# Fitting a minibinder to a HEPN domain-containing protein

This site poses a problem of mixed chemistry: a mostly helical surface sets aliphatic and aromatic side chains among serines, acids and bases. A binder must cover nonpolar surface while compensating any polar group it deprives of water. The target is a HEPN domain-containing protein, and the design is a 66-residue minibinder.

Target sequence: MTIKILLEKYRKASYAYSYALQQNYSYALRQNYSSEEADQKLQSIGRDLDEAGFNLRKAVEPYGSDYLNKMSSLIITQLYKQGSYISALIDNKEKYLIKAFEDFNKASEAVDKFIEELDL

Starting binder: DVVEALKEAAEDPGFYSPEFVPFVRSVVEIFKDSDESEELKEAIEEILDEGGVDPEDAEEVREILR

Co-folded model of the target and the binder:
Amino acid sequence: MTIKILLEKYRKASYAYSYALQQNYSYALRQNYSSEEADQKLQSIGRDLDEAGFNLRKAVEPYGSDYLNKMSSLIITQLYKQGSYISALIDNKEKYLIKAFEDFNKASEAVDKFIEELDL
Amino acid sequence: DVVEALKEAAEDPGFYSPEFVPFVRSVVEIFKDSDESEELKEAIEEILDEGGVDPEDAEEVREILR
Repeated sequence: MTIKILLEKYRKASYAYSYALQQNYSYALRQNYSSEEADQKLQSIGRDLDEAGFNLRKAVEPYGSDYLNKMSSLIITQLYKQGSYISALIDNKEKYLIKAFEDFNKASEAVDKFIEELDL
Repeated sequence: DVVEALKEAAEDPGFYSPEFVPFVRSVVEIFKDSDESEELKEAIEEILDEGGVDPEDAEEVREILR
């Protein structure tokens, strides 16, 4: 499986997790409670994200510690910016939401660019 | 480096939101058998020691780090 396929799986898992968090939050607000089924599904999608990230990191390891450190930093930044984006949604702060979304996209593009450079 | 990325994140007021525990879980799982694993865990413990994290979340994070 190529690194580009592993990156695509990671990005899909990241999007699915972000979407599941948004839905779970919206559900809790409308129903004034959370459900155990929604929480279990969220945990399962979170495990999918973790597995995809692990597989991507393992694929980068043979390129050496410098490349691994760069990818690791980019993954951590992407995960944190995702959290900041969800936090901005919860707080309903339009100004912070736009910046948080832009920062998340920028972090994702940095991962994409790094992977493209490895394929060369 | 990875520690610097974590420290930048810790300076964001939103970092200690409900998403902090899932963030830590993902970091630990993604890097669990890597050379960085212990460095990352130490950095997370340092963040917890700074006291910005809700006590219940901090306990959950320490369980993840074990």

All structures and outcomes here come from computation, and none has been measured. Each trial applies one or more swaps to the running best, initially the starting binder. Residues belong to the binder unless marked as the target's.

## The first helix and the following loop

Problem 1. True or false: with A5I, the binder is predicted to bind less well than the running best.

Solution. False; it is predicted to bind far better, and A5I is carried forward. In the first helix, Ala5 meets only target Ser73, whereas isoleucine also reaches target Ile76. Nearby, Glu8 gains contact with target Tyr80. The larger hydrophobic side chain probably fills space that alanine leaves open.

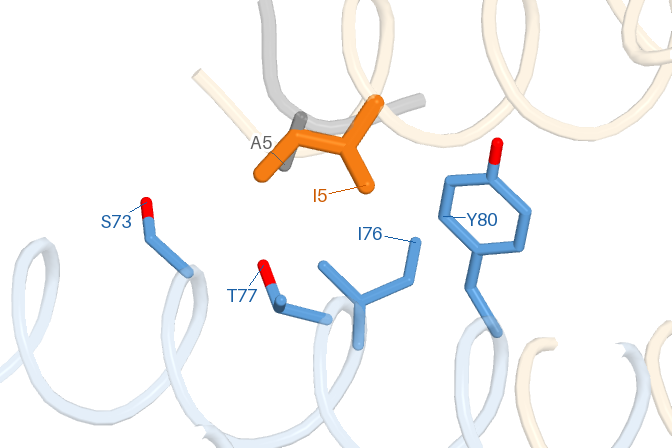
A5I is shown with the old side chain gray, the new one orange, and target Ser73, Ile76, Thr77 and Tyr80 blue. The close-ups each come from a single predicted structure, whose polar contacts are dashed; a bond that most other predictions lack is treated as absent in the text.

Problem 2. Tell me whether Y16S leaves predicted binding better or worse than the running best.

Solution. Better, so Y16S stays. Both residues hydrogen-bond to target Ser87 through the loop backbone. Serine gives up tyrosine's contact with target Ile90 but adds a hydrogen bond to target Asp91, suggesting that a small hydroxyl-bearing side chain suits this polar spot.

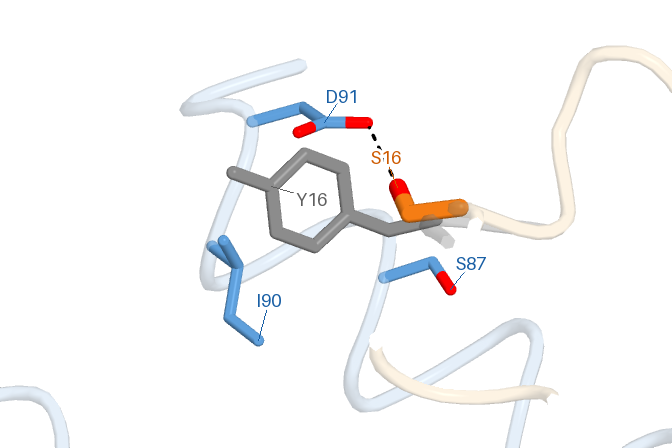
Y16S is shown beside target Ser87, Ile90 and Asp91.

## Along the second helix

Problem 3. Is the interaction with the target likely to be reinforced by P22D?

Solution. No, it is predicted to be undermined, and the swap is dropped. Pro22 only grazes target Tyr17, while aspartate hydrogen-bonds to it. The contacts do not explain the loss, though the bond may not repay the cost of stripping water from a charge.

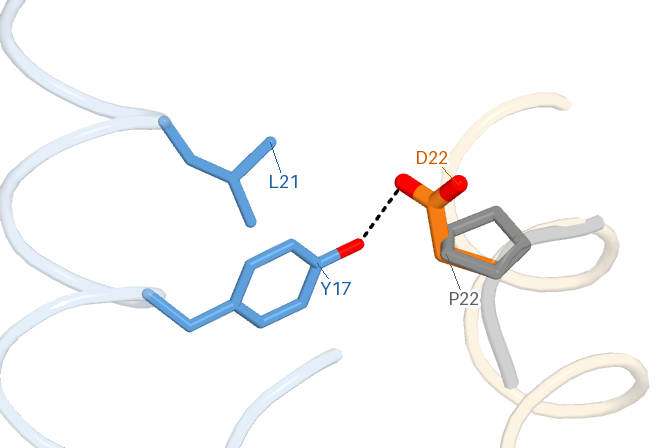
P22D is shown near target Tyr17 and Leu21.

Problem 4. Tell me what F23I does to predicted affinity.

Solution. It lowers predicted affinity, so Phe23 stays. The ring lies against target Ile76, Leu79 and Tyr80, and isoleucine no longer reaches the first of these. This patch seems to need reach as well as hydrophobicity.

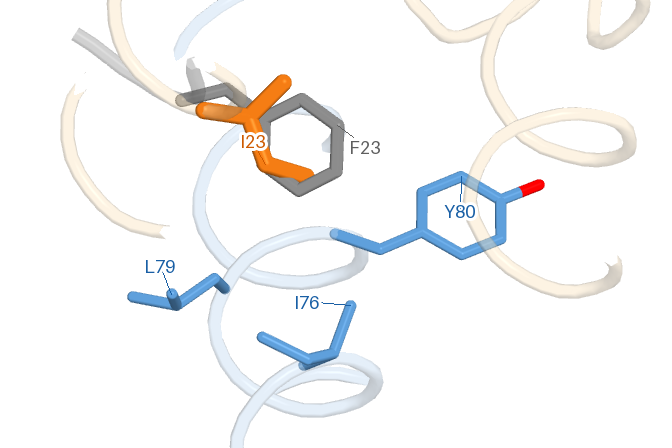
F23I is shown with target Ile76, Leu79 and Tyr80.

Problem 5. Give me a call on P22Y, F23L and E29K together: keep, cut, or indifferent?

Solution. Cut; modelled binding worsens greatly. Leu23 loses target Ile76, as isoleucine does. Tyr22, like proline, only skims target Tyr17. Lys29 keeps glutamate's contact with target Asp50, but Arg25 loses its salt bridge to that acid. Removing the Phe23 ring probably contributes, although its share cannot be separated.

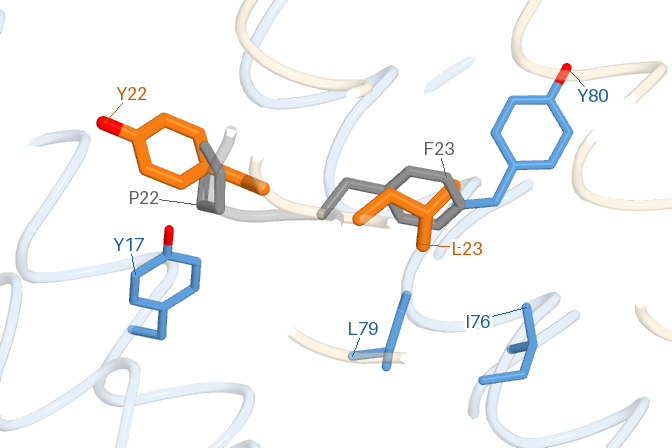
F23L and P22Y are shown with target Tyr17, Ile76, Leu79 and Tyr80.

Problem 6. True or false: with E11K, E19P and E29R, predicted binding falls below the running best.

Solution. False; predicted binding is about equal, and the running best stands. Position 11 has no lasting contact either way. Pro19 adds target Gly83 and Ile90 to glutamate's contacts. Arg29 forms a salt bridge with target Asp50 while Arg25 loses its own, so gains and losses may cancel.

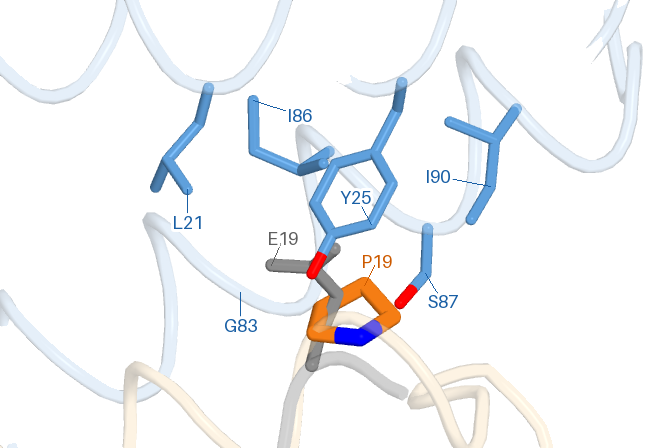
E19P is shown with target Gly83, Ile86, Ser87 and Ile90.

Problem 7. Tell me whether P18R, E29Y and F31M leave modelled binding better or worse.

Solution. Better, and all three join the running best. Arg18 forms a salt bridge with target Asp91, where proline has no steady partner. Tyr29 retains target Asp50 and adds target Phe54. Met31 keeps target Arg57 and Ser72 but loses target Ile76. Pairing opposite charges and removing an acid from beside another could both help, but no swap is tested alone.

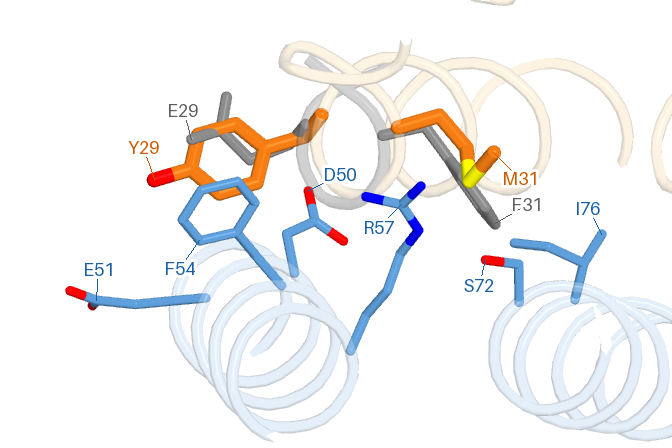
F31M and E29Y are shown with target Asp50, Phe54, Arg57, Ser72 and Ile76.

Problem 8. Is the interaction likely to be reinforced by E19A?

Solution. No, it is expected to stay much as it is, and Glu19 remains. Alanine preserves the contact with target Ile86 and adds target Gly83, which suggests that glutamate's charge is dispensable.

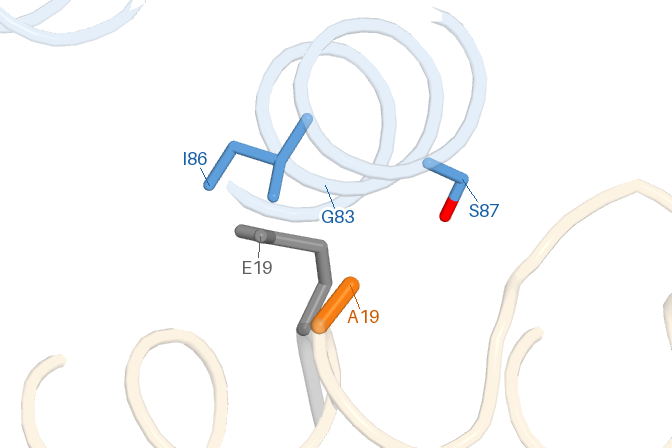
E19A is shown beside target Gly83, Ile86 and Ser87.

## The loops flanking the second helix and their neighbours

Problem 9. Tell me what D12A, F15A and E19I do to computed affinity.

Solution. They lower computed affinity and are discarded. Ala12 loses aspartate's hydrogen bond to target Tyr80, and Ala15 gives up the ring's contacts with target Tyr80, Gly83 and Ser84. Ile19 trades target Ile86 for target Gly83 and Ser87. Trimming the loop plausibly uncovers the target's tyrosine, though no swap can be singled out.

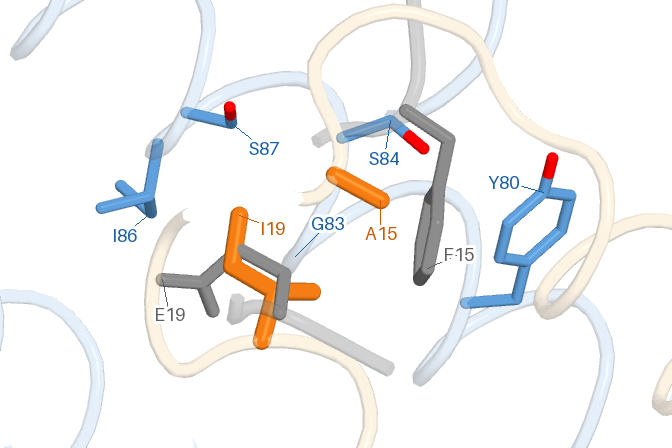
E19I and F15A are shown with target Tyr80, Gly83, Ser84, Ile86 and Ser87.

Problem 10. Give me a call on D33N: keep, cut, or indifferent?

Solution. Indifferent; predicted binding is flat, so Asp33 stays. This loop aspartate touches target Phe54 and forms a salt bridge with target Lys58, while asparagine holds neither. The pairing may be worth little because water competes for both charges.

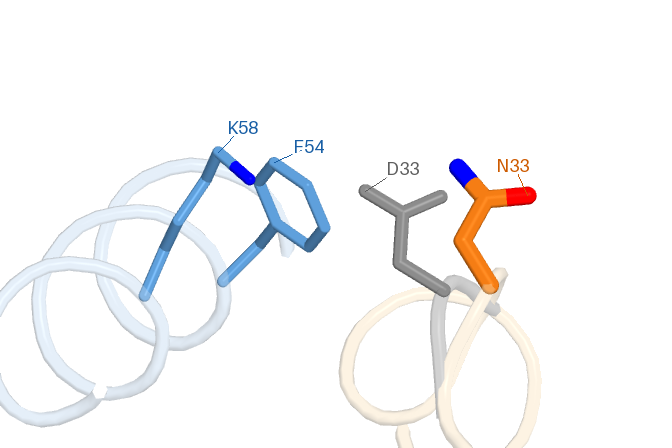
D33N is shown near target Phe54 and Lys58.

Problem 11. True or false: with G14W, the binder is expected to bind less well than the running best.

Solution. False; it is expected to bind about as well, and Gly14 remains. Tryptophan rests against target Lys93 and Tyr96, which glycine hardly reaches. However, neighbouring Pro13 and Ser16 lose hydrogen bonds to the target, perhaps offsetting the added surface.

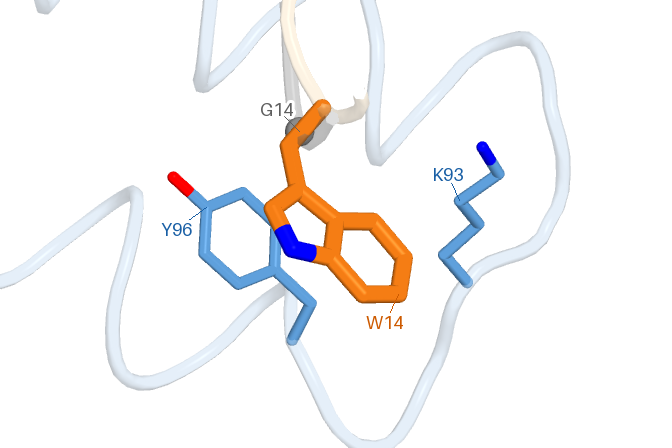
G14W is shown beside target Lys93 and Tyr96.

Problem 12. Tell me whether E19N, Y29G and M31L leave predicted binding better or worse.

Solution. Worse, so none is kept. Asn19 exchanges contact with target Ile86 for hydrogen bonds to target Ser87 and the backbone of target Gly83. Gly29 loses target Asp50 and nearly loses target Phe54, while Leu31 lets go of target Ser72. Reduced packing and a flexible glycine in the helix may outweigh the new bonds.

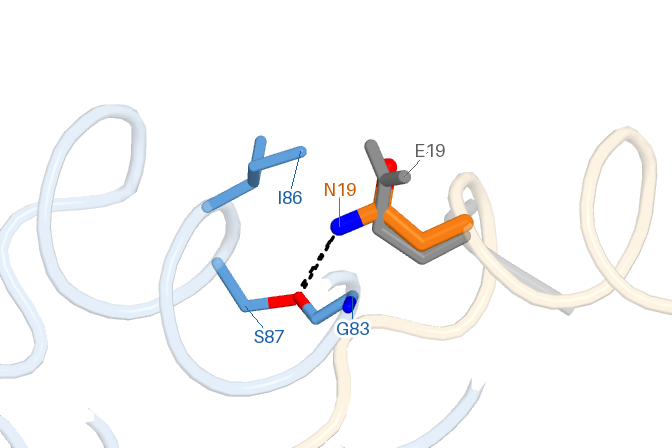
E19N is shown with target Gly83, Ile86 and Ser87.

Problem 13. Is the interaction likely to be reinforced by F15M?

Solution. No, its modelled strength is about the same, and Phe15 stays. Methionine keeps target Gly83 but loses target Tyr80 and Ser84. An aromatic ring therefore appears optional at this loop position.

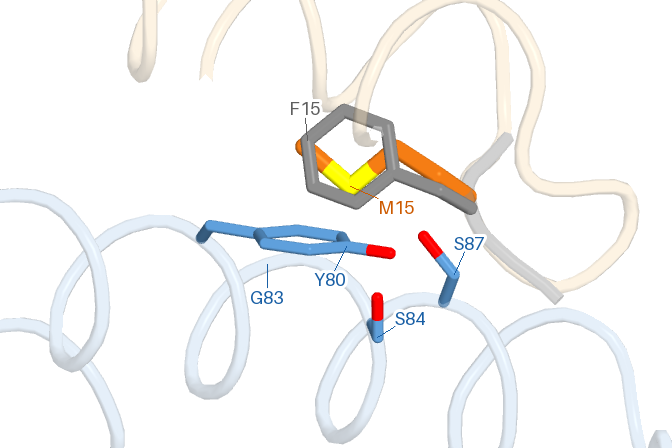
F15M is shown with target Tyr80, Gly83, Ser84 and Ser87.

Problem 14. Tell me what E19H, K32N and D33Y do to predicted affinity.

Solution. Predicted affinity falls, and the running best stands. His19 leaves target Ile86 for target Ser87 and a hydrogen bond to target Asp91. Asn32 and Tyr33 largely release target Phe54, and the salt bridge to target Lys58 disappears. Since D33N sheds the Asp33 contacts without evident cost, their loss alone is an unlikely explanation.

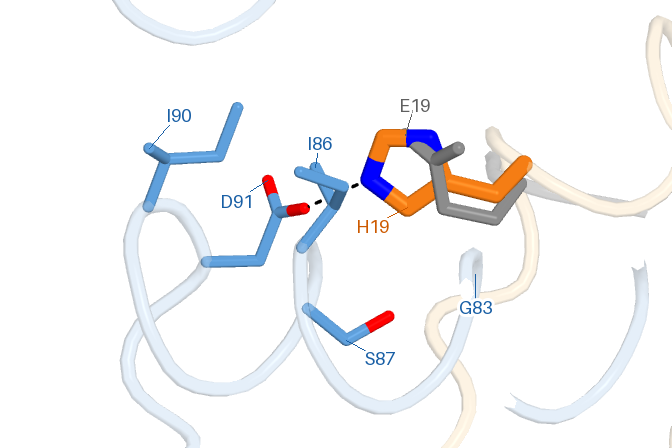
E19H is shown with target Ile86, Ser87 and Asp91.

## Across the binding face

Problem 15. Give me a call on D1Q, F15L and V27W: keep, cut, or indifferent?

Solution. Cut; predicted binding worsens sharply. The binder sits differently, with position 1 moving from target Ser73 to target Asp50, Gly53 and Phe54. Leu15 shifts toward target Thr77, and Trp27 abandons valine's partner, target Ile76, for target Tyr17, Gly46 and Leu79. Tryptophan may be too bulky for the original fit, though it is not tested alone.

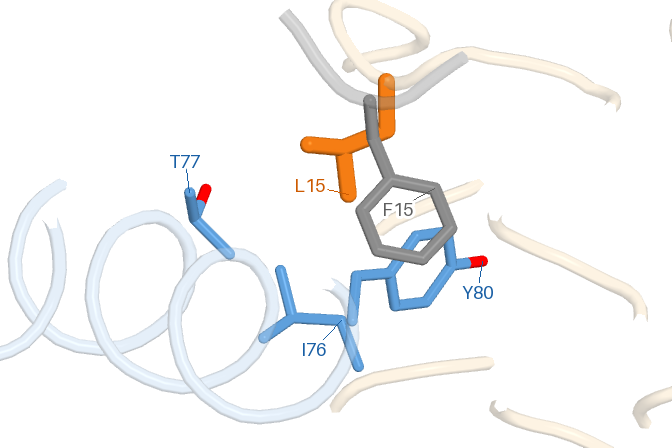
F15L is shown with target Ile76, Thr77 and Tyr80, with the old binder laid onto the new pose.

Problem 16. True or false: with E19G, modelled binding is weaker than that of the running best.

Solution. True, it is predicted to bind less well, so Glu19 stays. Glycine loses target Ile86, and Ser16 loses hydrogen bonds to target Asp91 and Lys93. Because alanine is tolerated, as is proline in combination, this position may need only a small side chain to touch the target or restrain the backbone.

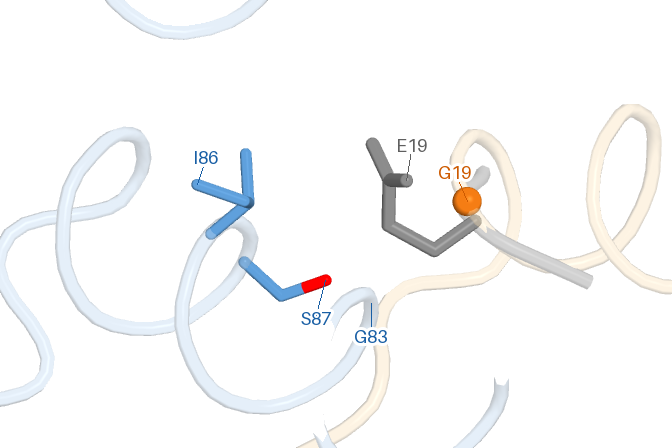
E19G is shown near target Gly83, Ile86 and Ser87.

Problem 17. Tell me whether F15R, R18E and I30R leave computed binding better or worse.

Solution. Far worse, and all are dropped. The binder adopts another pose, in which Arg15 scarcely meets target Tyr80 and Glu18 lacks arginine's salt bridge to target Asp91. Arg30 leaves isoleucine's place against target Gly53, Phe54 and Arg57 to pair with target Asp50. Charging two hydrophobic positions while reversing a paired charge plausibly disfavors the original arrangement.

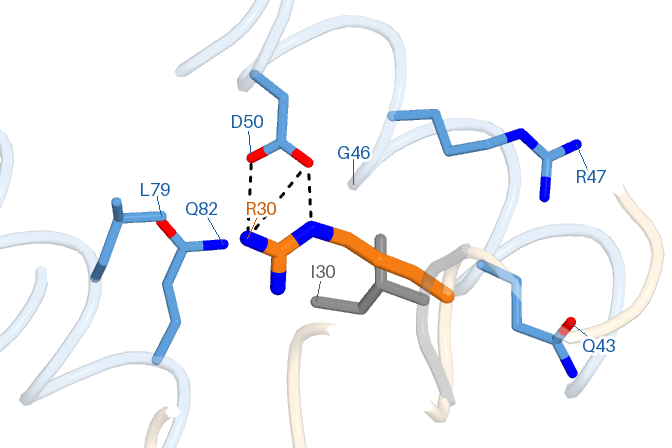
I30R is shown with target Gly46, Arg47 and Asp50, with the old binder superimposed on the new pose.

Problem 18. Is the interaction likely to be reinforced by I5Y, E8K and G14S?

Solution. No, it is predicted to weaken, and none is kept. Tyr5 retains target Ile76 and Tyr80 but trades target Ser73 for target Thr77. Lys8 still touches target Tyr80, and Ser14 is as marginal as glycine. Val2 loses target Ser72, hinting that the first helix sits less snugly, though the responsible swap is uncertain.

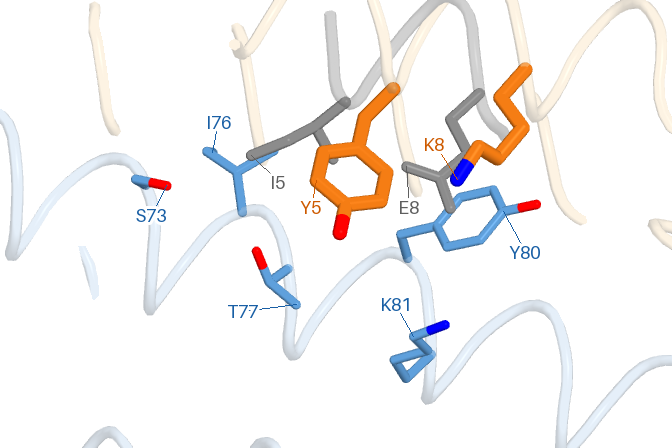
I5Y and E8K are shown with target Ser73, Ile76, Thr77, Tyr80 and Lys81.

## The whole interface

The overall best comes from trial 7 and carries A5I, Y16S, P18R, E29Y and F31M. It is predicted to bind far better than the start, and its interface is modelled with confidence.

Final binder: DVVEILKEAAEDPGFSSREFVPFVRSVVYIMKDSDESEELKEAIEEILDEGGVDPEDAEEVREILR

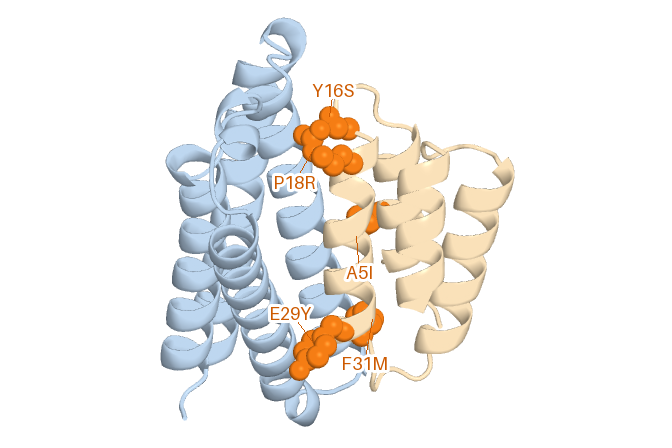
The final complex shows the target in pale blue and the binder in pale orange, with side chains that differ from the start as orange spheres.

The predictions favor hydrophobic cover over target Ile76, Leu79 and Tyr80, with isoleucine at binder position 5 and phenylalanine at 23. Beside target Ser87 and Asp91, they favor a small hydrogen-bonding serine at 16. Single swaps support each of these choices. Arg18 opposite target Asp91, Tyr29 against target Phe54, and Met31 are supported only as a group.

The predictions leave room for tryptophan at binder position 14, methionine at 15, alanine at 19 or asparagine at 33. They disfavor glycine at 19, aspartate at 22 and a shorter aliphatic side chain at 23. Combined swaps also caution, less directly, against trimming Asp12 and Phe15 together, enlarging Val27, or placing charges at 15 and 30 while reversing the one at 18.